# Fitting a nanobody to ribosomal protein uL18c

A tyrosine stands on one of the target's strands, offering a binder both an aromatic ring to lean against and a hydroxyl for hydrogen bonding. It belongs to the large ribosomal subunit protein uL18c of Gracilaria tenuistipitata var. liui.

Target sequence: MKKKIRGTKNRPRLCVFRSNKHIYAQIIDDTNNKIIATSSTLVILSEQNKKISNDCHAAHKIGQNIAQKSKALGIKKVIFDRQNKIYHGRIKALAEAVREEGIEF

Starting nanobody: EVQLVESGGGLVQAGGSLRLSCAASGFTSDNYLIGWYRQAPGKQRVVVASITQLGGTEYPDSVKGRFTISRDNAKNTVYLQMNSLKPEDTAVYYCAKHPMPDGGKEHWGQGTQVTVSS

Computed backbone of the complex, before any changes:
């Protein structure tokens, strides 16, 4: 039986997607079917002076950015949804950065 | 098959506004991201806005506050509202679809020219 992870307005779902080129983080309110905040390497790395492919460093920056956006909206707690991915590498780096910024999960 | 068609480009004076449209066909409500990109002469193509299936948006600092991406699901259309245009915004603008999660091809439109005169 598959457990469905659902976020609310006060404790939204932090959902992480990755591709070969990029990592994406979204803060989702499932009760209203809304994305509250988004951060991705697609946008953040597009303006860098250097071509950087440091996956874990980039993931850490995405975690910092999504947590900062969440805090600006008054969010203090999330439900972490790693989409059945193993907790290591880029996923771990992102999640640790979110916690370092003070978001609980 | 996915098709994306941009429209709404043209000549506009600095300080003016322009709204681009990206009409999409051939894809479902699968998880994806639509991006608006631009390519100025002699430059690389760069992202200027993105929107996810559920409406989450993101902008680089160079256009934040001036450009707004939005979508109309009933029309399968994504828009880019460009305000306070500057001559450096002159470029060919493209929309593109990126699958999420990874596992499919990116799809690109043909582009629409935006020219901002001083």
């Amino acid at each position: 039986m598959k457990k469905k992870i659902r976020g609310t307005k006060n404790r939204p779902r932090l959902c992480v997607f990755r591709s070969n080129k990029h990592i994406y983080a979204q803060i989702i309110d499932d009760t209203n079917n809304k994305i509250i905040a988004t951060s991705s390497t697609l946008v953040i790395l597009s303006e860098q002076n250097k071509k950087i492919s440091n996956d874990c460093h980039a993931a850490h920056k995405i975690g910092q950015n999504i947590a900062q956006k969440s805090k600006a909206l008054g969010i203090k707690k999330v439900i972490f949804d790693r989409q059945n991915k193993i907790y290591h590498g880029r996923i771990k780096a992102l999640a640790e950065a979110v916690r370092e910024e003070g978001i609980e999960f | 098959e996915v098709q994306l068609v941009e429209s709404g480009g043209g000549l506009v004076q600095a300080g003016g506004s322009l709204r681009l449209s990206c009409a999409a066909s051939g894809f479902t409500s699968d998880n994806y991201l639509i991006g608006w990109y631009r390519q100025a002469p002699g430059k690389q193509r760069v992202v200027v806005a993105s929107i996810t299936q559920l409406g989450g948006t993101e902008y680089p600092d160079s256009v934040k506050g001036r450009f707004t991406i939005s979508r109309d699901n009933a029309k399968n259309t994504v828009y880019l509202q460009m305000n306070s245009l500057k001559p450096e915004d002159t470029a060919v603008y493209y929309c593109a679809k990126h699958p999420m999660p990874d596992g499919g091809k990116e799809h690109w439109g043909q582009g629409t020219q935006v020219t901002v005169s001083s």

Every structure and outcome here comes from computation, and none from measurement. Numbering runs sequentially along each chain and follows no antibody scheme.

That tyrosine is target Tyr24. At the start, binder Leu33 in CDR1 rests against target Tyr24 and Leu42, while binder Met100 in CDR3 meets target Phe17 and Tyr24. CDR2 lies along the target from Ile35 to Val43. Each round applies one or two swaps to the baseline, the best nanobody so far.

## Round 1: Y32T and D102P

Problem: What happens with threonine at CDR1 position 32 and proline at CDR3 position 102?

Solution: Y32T with D102P lowers predicted affinity, so the baseline stays. Binder Pro102 presses against target Arg18, Ser19 and Tyr24, where aspartate only grazed the first two. Neither residue at 32 makes steady target contact. The added packing does not explain the loss, and neither swap can be singled out.

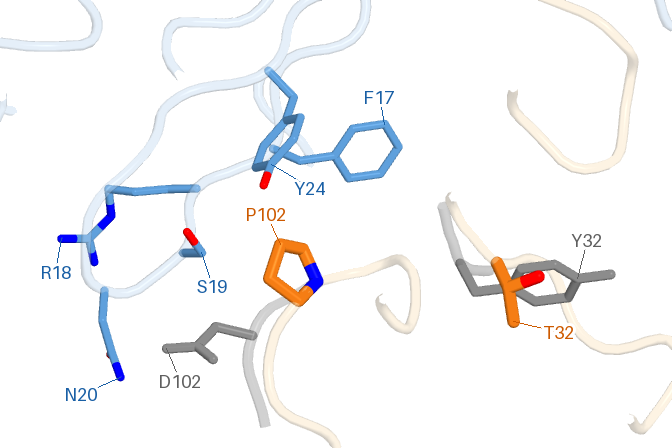
D102P and Y32T, with old side chains gray, new ones orange, and target residues including Arg18, Ser19 and Tyr24 blue. Throughout, dashed lines are the polar contacts of just the one model drawn; the text goes by what most predictions agree on, which may be fewer bonds.

## Round 2: L54G

Problem: What does removing the leucine side chain at CDR2 position 54 do?

Solution: L54G leaves predicted binding about unchanged and is not kept. Binder positions 54 and 52 both lose their packing against target Ile35, while binder Thr52 gains a hydrogen bond to target Gln26. Such gains may offset the loss.

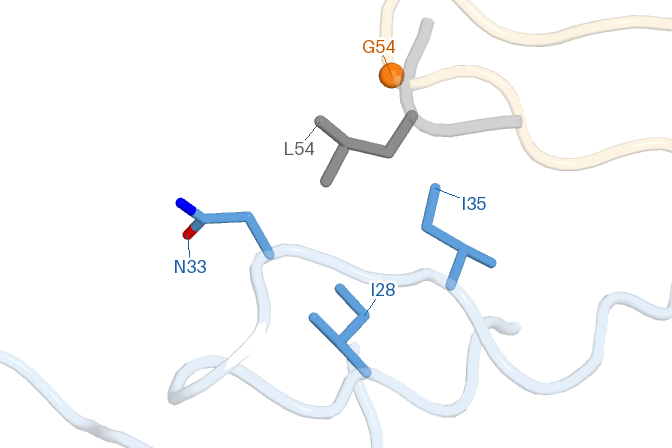
L54G beside target Ile28, Asn33 and Ile35.

## Round 3: S50W

Problem: How does tryptophan fare in place of serine at CDR2 position 50?

Solution: S50W is predicted to bind far worse and is discarded. Binder Ser50 brushes target Leu42 and Val43, but with tryptophan the nanobody cannot be placed reliably. There is probably too little room beside this helix for the double ring.

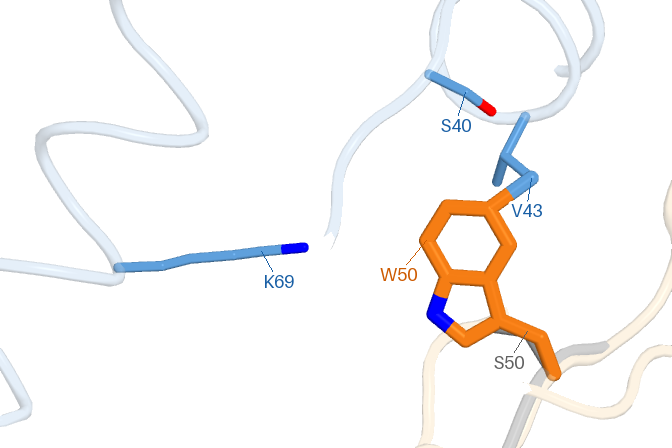
S50W near target Ser40, Val43 and Lys69, with the old binder laid onto the new pose.

## Round 4: L54K and T57S

Problem: What follows when CDR2 takes lysine at 54 and serine at 57?

Solution: Predicted affinity holds roughly level with L54K and T57S, and the baseline stands. Binder Lys54 still lies against target Ile35, as its long carbon chain allows, and adds packing and a hydrogen bond with target Asn33. Binder position 57 only skims target Thr38 either way.

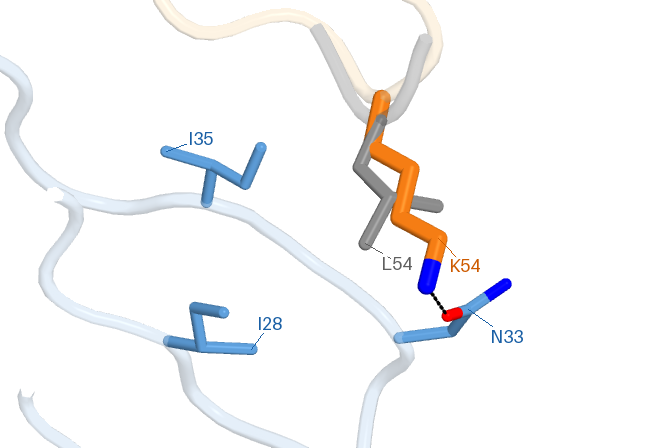
L54K with target Ile28, Asn33 and Ile35.

## Round 5: G56N

Problem: What if the glycine at CDR2 position 56 becomes asparagine?

Solution: G56N is strongly disfavored by the calculation and is dropped. Binder Gly56 lightly touches target Ile35 and Thr38, whereas the variant has no dependable placement. Asparagine may crowd this spot or disturb the loop's shape.

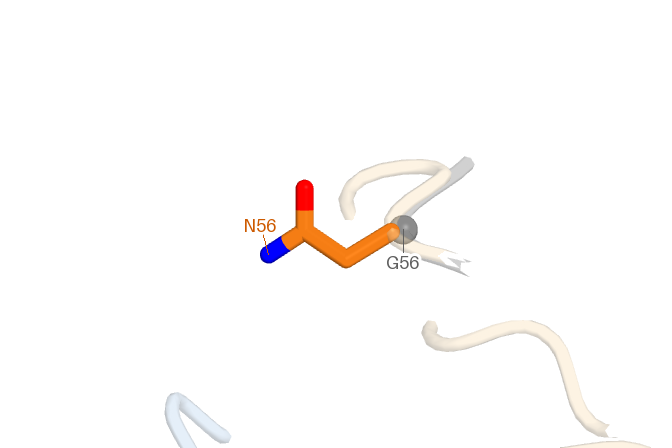
G56N, with the old binder laid onto the new pose.

## Round 6: L54Q and M100L

Problem: How do glutamine at CDR2 position 54 and leucine at CDR3 position 100 fare together?

Solution: Predicted affinity falls sharply with L54Q and M100L, so neither is kept. Binder Leu54 had covered target Ile35, and binder Met100 target Phe17 and Tyr24; now no convincing complex emerges. Branched leucine may fit those rings less well than flexible methionine, but the two effects cannot be separated.

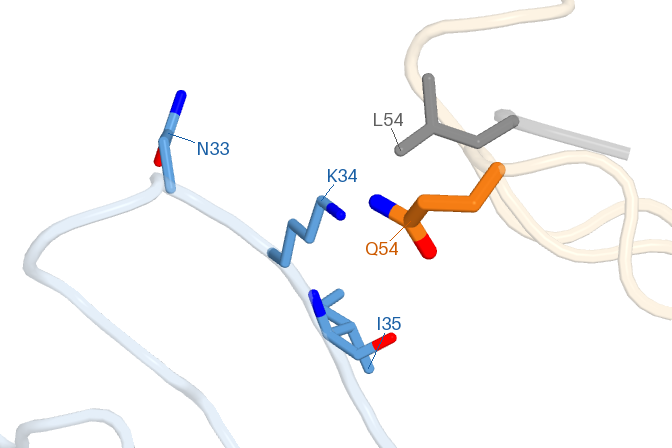
L54Q near target Asn33, Lys34 and Ile35, with the old binder laid onto the new pose.

## Round 7: P101R

Problem: What comes of trading proline for arginine at CDR3 position 101?

Solution: P101R raises predicted affinity and enters the baseline. Proline only grazed target Phe17 and Arg18. Binder Arg101 forms a backbone-to-backbone hydrogen bond with target Arg18, and binder His98 settles against target Leu42. Proline restricts the chain and lacks an amide hydrogen, so the benefit plausibly comes from freeing the backbone.

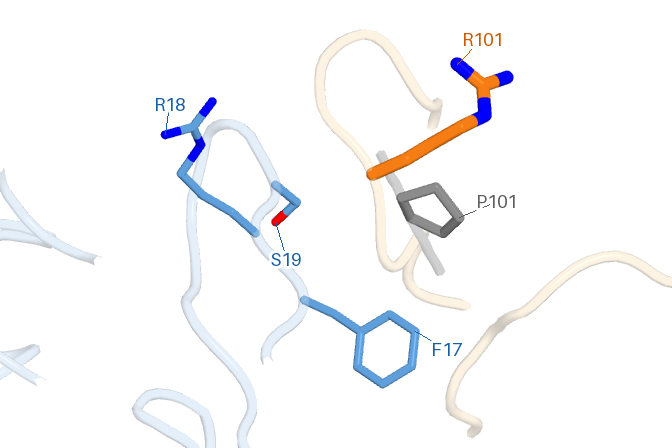
P101R beside target Phe17, Arg18 and Ser19.

## Round 8: M100E

Problem: How does glutamate compare with methionine at CDR3 position 100?

Solution: Predicted binding is reduced by M100E, and methionine stays. Binder Glu100 still contacts target Phe17 and Tyr24, adding His22 and a hydrogen bond to Tyr24, but binder Leu33 loses its hold on that tyrosine. Placing a charge against aromatic rings may cost more in lost hydration than the bond repays.

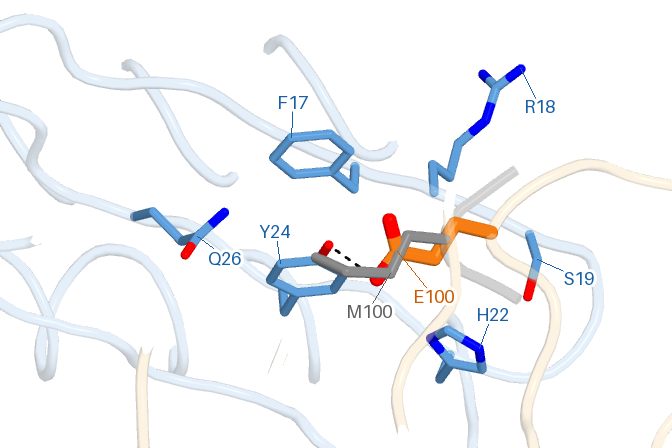
M100E among target residues including Phe17, His22 and Tyr24.

## Round 9: Y59I and R101T

Problem: What do isoleucine at CDR2 position 59 and threonine at CDR3 position 101 change?

Solution: Y59I with R101T is predicted to bind about equally well, leaving the baseline in place. Binder position 59 remains at the fringe, near target Val43. Binder Thr101 preserves the backbone bond to target Arg18, which suggests that this bond needs no arginine side chain on the binder.

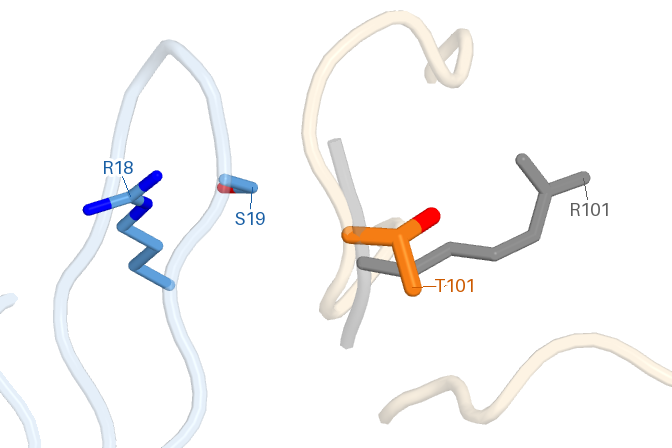
R101T with target Arg18 and Ser19.

## Round 10: T52V

Problem: What if a methyl replaces the threonine hydroxyl at CDR2 position 52?

Solution: Predicted affinity is slightly higher with T52V, which is carried forward. Binder Thr52 lightly touched target Gln26, Ile35 and Thr38, and valine brushes just the first two. The contacts offer no clear reason for the small gain.

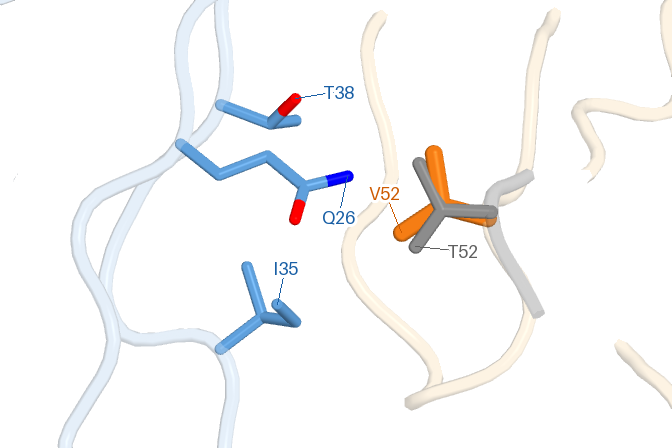
T52V beside target Gln26, Ile35 and Thr38.

## Round 11: G56M

Problem: How does a flexible, nonpolar methionine fare at CDR2 position 56?

Solution: G56M greatly reduces predicted binding and is set aside. Glycine sat close to target Ile35 and Thr38, and the variant's position on the target is uncertain. Since polar asparagine behaves alike, size seems a likelier cause than polarity.

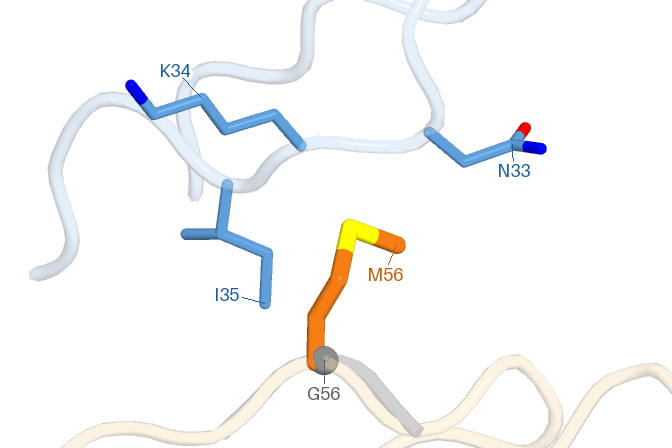
G56M near target Asn33, Lys34 and Ile35, with the old binder laid onto the new pose.

## Round 12: L54G and D102P

Problem: What happens when glycine at CDR2 position 54 joins proline at CDR3 position 102?

Solution: The calculation favors L54G with D102P, and both enter the baseline. Binder Gly54 gives up most contact with target Ile35. Binder Pro102 rests against target Arg18, replacing aspartate's salt bridge and backbone hydrogen bond to it. Proline may steady CDR3 now that position 101 is no longer proline, though neither swap is tested alone on this baseline.

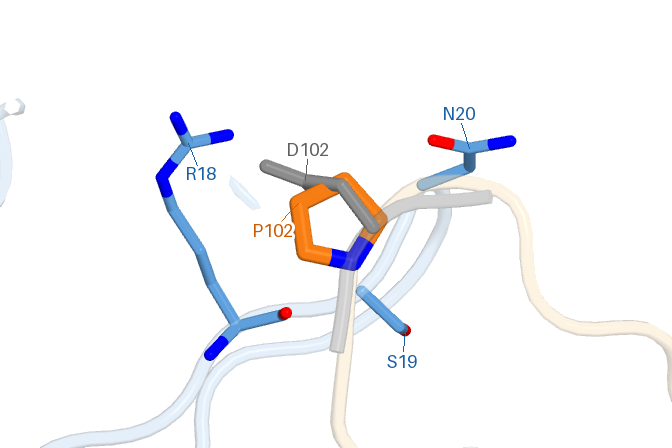
D102P with target Arg18, Ser19 and Asn20.

## Round 13: L33I and G56A

Problem: What results from isoleucine at CDR1 position 33 and alanine at CDR2 position 56?

Solution: L33I with G56A is predicted to bind worse, so the baseline holds. Binder Ile33 meets target Tyr24 and Leu42 as leucine did, and binder Ala56 fits against target Ile35 and Thr38. In the binder's framework, Val47 loses target Leu42 and gains Ser46. This pair alone cannot show which swap is responsible.

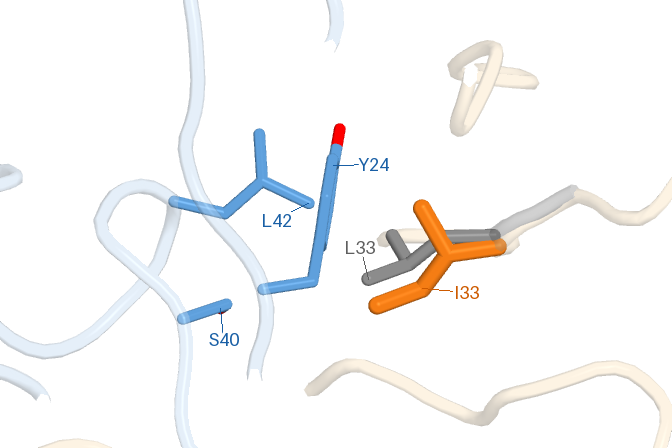
L33I beside target Tyr24, Ser40 and Leu42.

## Round 14: G54Y

Problem: What does an aromatic ring do at CDR2 position 54?

Solution: Predicted affinity falls with G54Y, and glycine is retained. Binder Tyr54 restores packing against target Ile35, while binder Val47 loses target Val43. Leucine and lysine were tolerated here earlier, so perhaps the broad, rigid ring shifts how the nanobody sits.

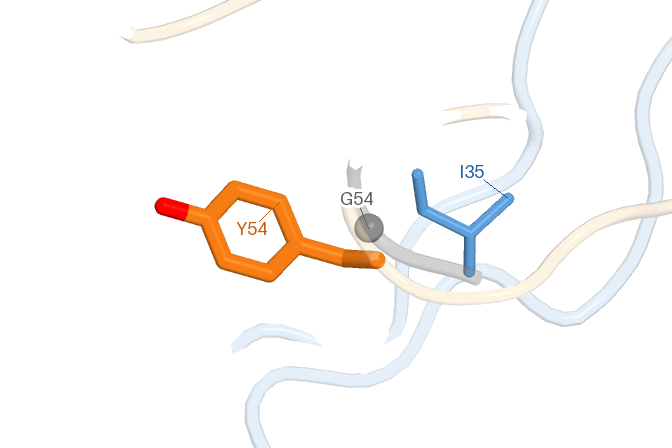
G54Y next to target Ile35.

## Round 15: G56A

Problem: What does alanine at CDR2 position 56 do by itself?

Solution: G56A leaves predicted binding essentially unchanged and is not adopted. Its methyl nestles against target Ile35 and Thr38, which glycine only brushed, so a very small side chain apparently fits. This points to L33I, alone or in combination, as the liability in round 13.

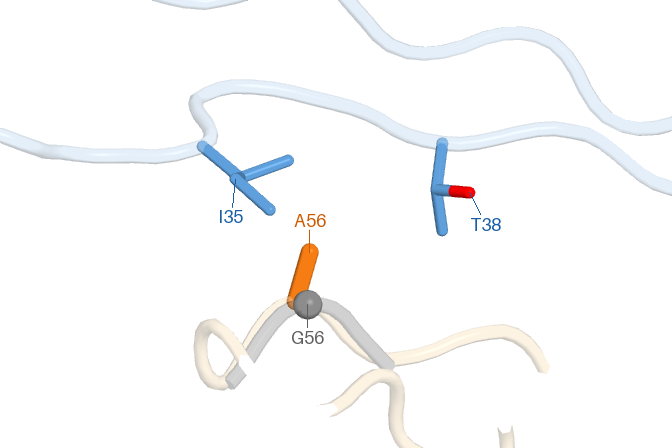
G56A with target Ile35 and Thr38.

## Round 16: V52S

Problem: How does serine compare with valine at CDR2 position 52?

Solution: The calculation rates V52S about the same, so valine stays. Binder Ser52 turns a glancing contact with target Gln26 into a hydrogen bond. That bond may merely replace ones both groups would make with water.

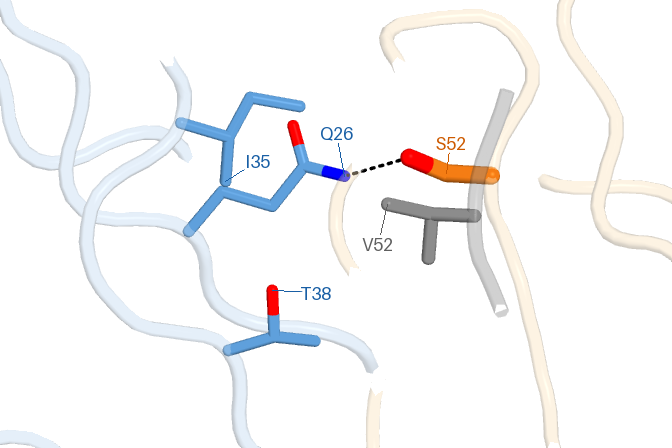
V52S near target Gln26, Ile35 and Thr38.

## Round 17: R101Q

Problem: What if neutral glutamine replaces arginine at CDR3 position 101?

Solution: Predicted affinity hardly moves with R101Q, and the baseline is kept. The backbone bond to target Arg18 persists. Arginine, threonine and glutamine all make it, supporting the idea that the main chain is what matters here.

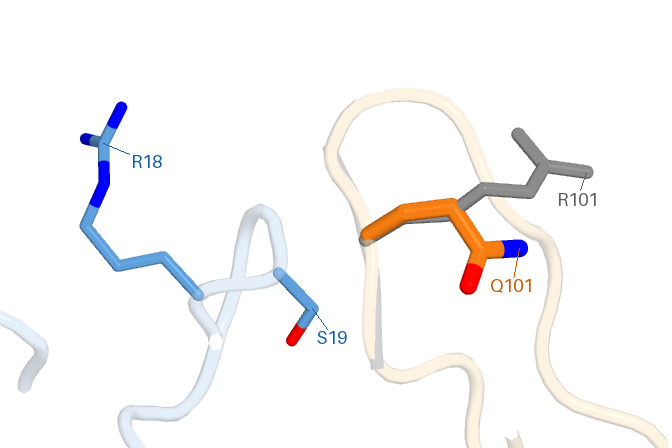
R101Q beside target Arg18 and Ser19.

## Round 18: P99S

Problem: What follows from serine in place of proline at CDR3 position 99?

Solution: P99S is predicted to bind much like the baseline and is not carried forward. The binder's backbone hydrogen bond to target Tyr24 disappears, and binder Met100 loses target Phe17. New hydrogen bonds, from binder Glu58 to target Ser39 and binder Ser62 to target Glu47, may compensate.

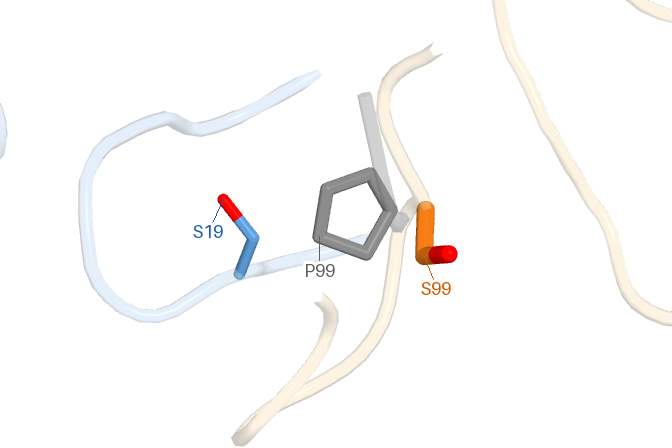
P99S next to target Ser19.

## The resulting nanobody

The best design is the baseline from round 12, carrying T52V, L54G, P101R and D102P. It is predicted to bind far better than the start, with moderate confidence in the modelled interface.

Final sequence: EVQLVESGGGLVQAGGSLRLSCAASGFTSDNYLIGWYRQAPGKQRVVVASIVQGGGTEYPDSVKGRFTISRDNAKNTVYLQMNSLKPEDTAVYYCAKHPMRPGGKEHWGQGTQVTVSS

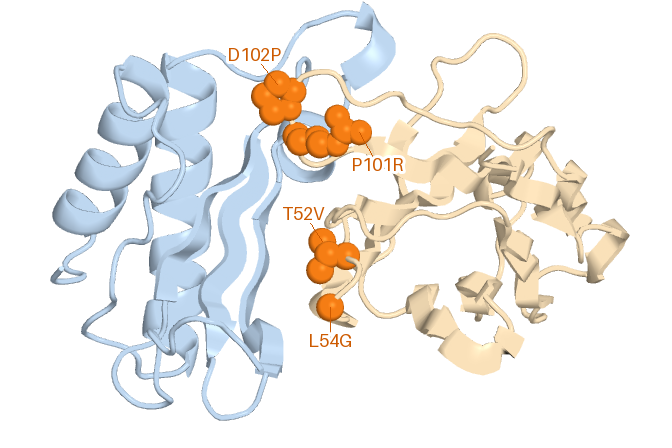
The whole final complex, with the target pale blue, the binder pale orange and side chains that differ from the start as orange spheres.

## What this target wants from a binder

The predictions favor nonpolar cover for target Phe17, Tyr24 and Leu42, supplied chiefly by binder Leu33 and Met100. Glutamate at 100 is disfavored, as is, probably, isoleucine at 33. Beside target Arg18, they favor a residue at binder position 101 whose backbone can hydrogen bond, with arginine, threonine and glutamine all serving. Proline at 102 is favored in the company of binder Arg101 and Gly54.

Several contacts in the final model are never tested by a swap. Binder Glu58 hydrogen bonds to target Ser40 and forms a salt bridge with target Lys69, binder Glu106 pairs with target Lys21, and binder Val47 and His98 lean on target Leu42.

Elsewhere in CDR2, the predictions favor small residues: serine at 50, valine or serine at 52, glycine at 54, and glycine or alanine at 56. They argue against tyrosine at 54, and most strongly against tryptophan at 50 and asparagine or methionine at 56.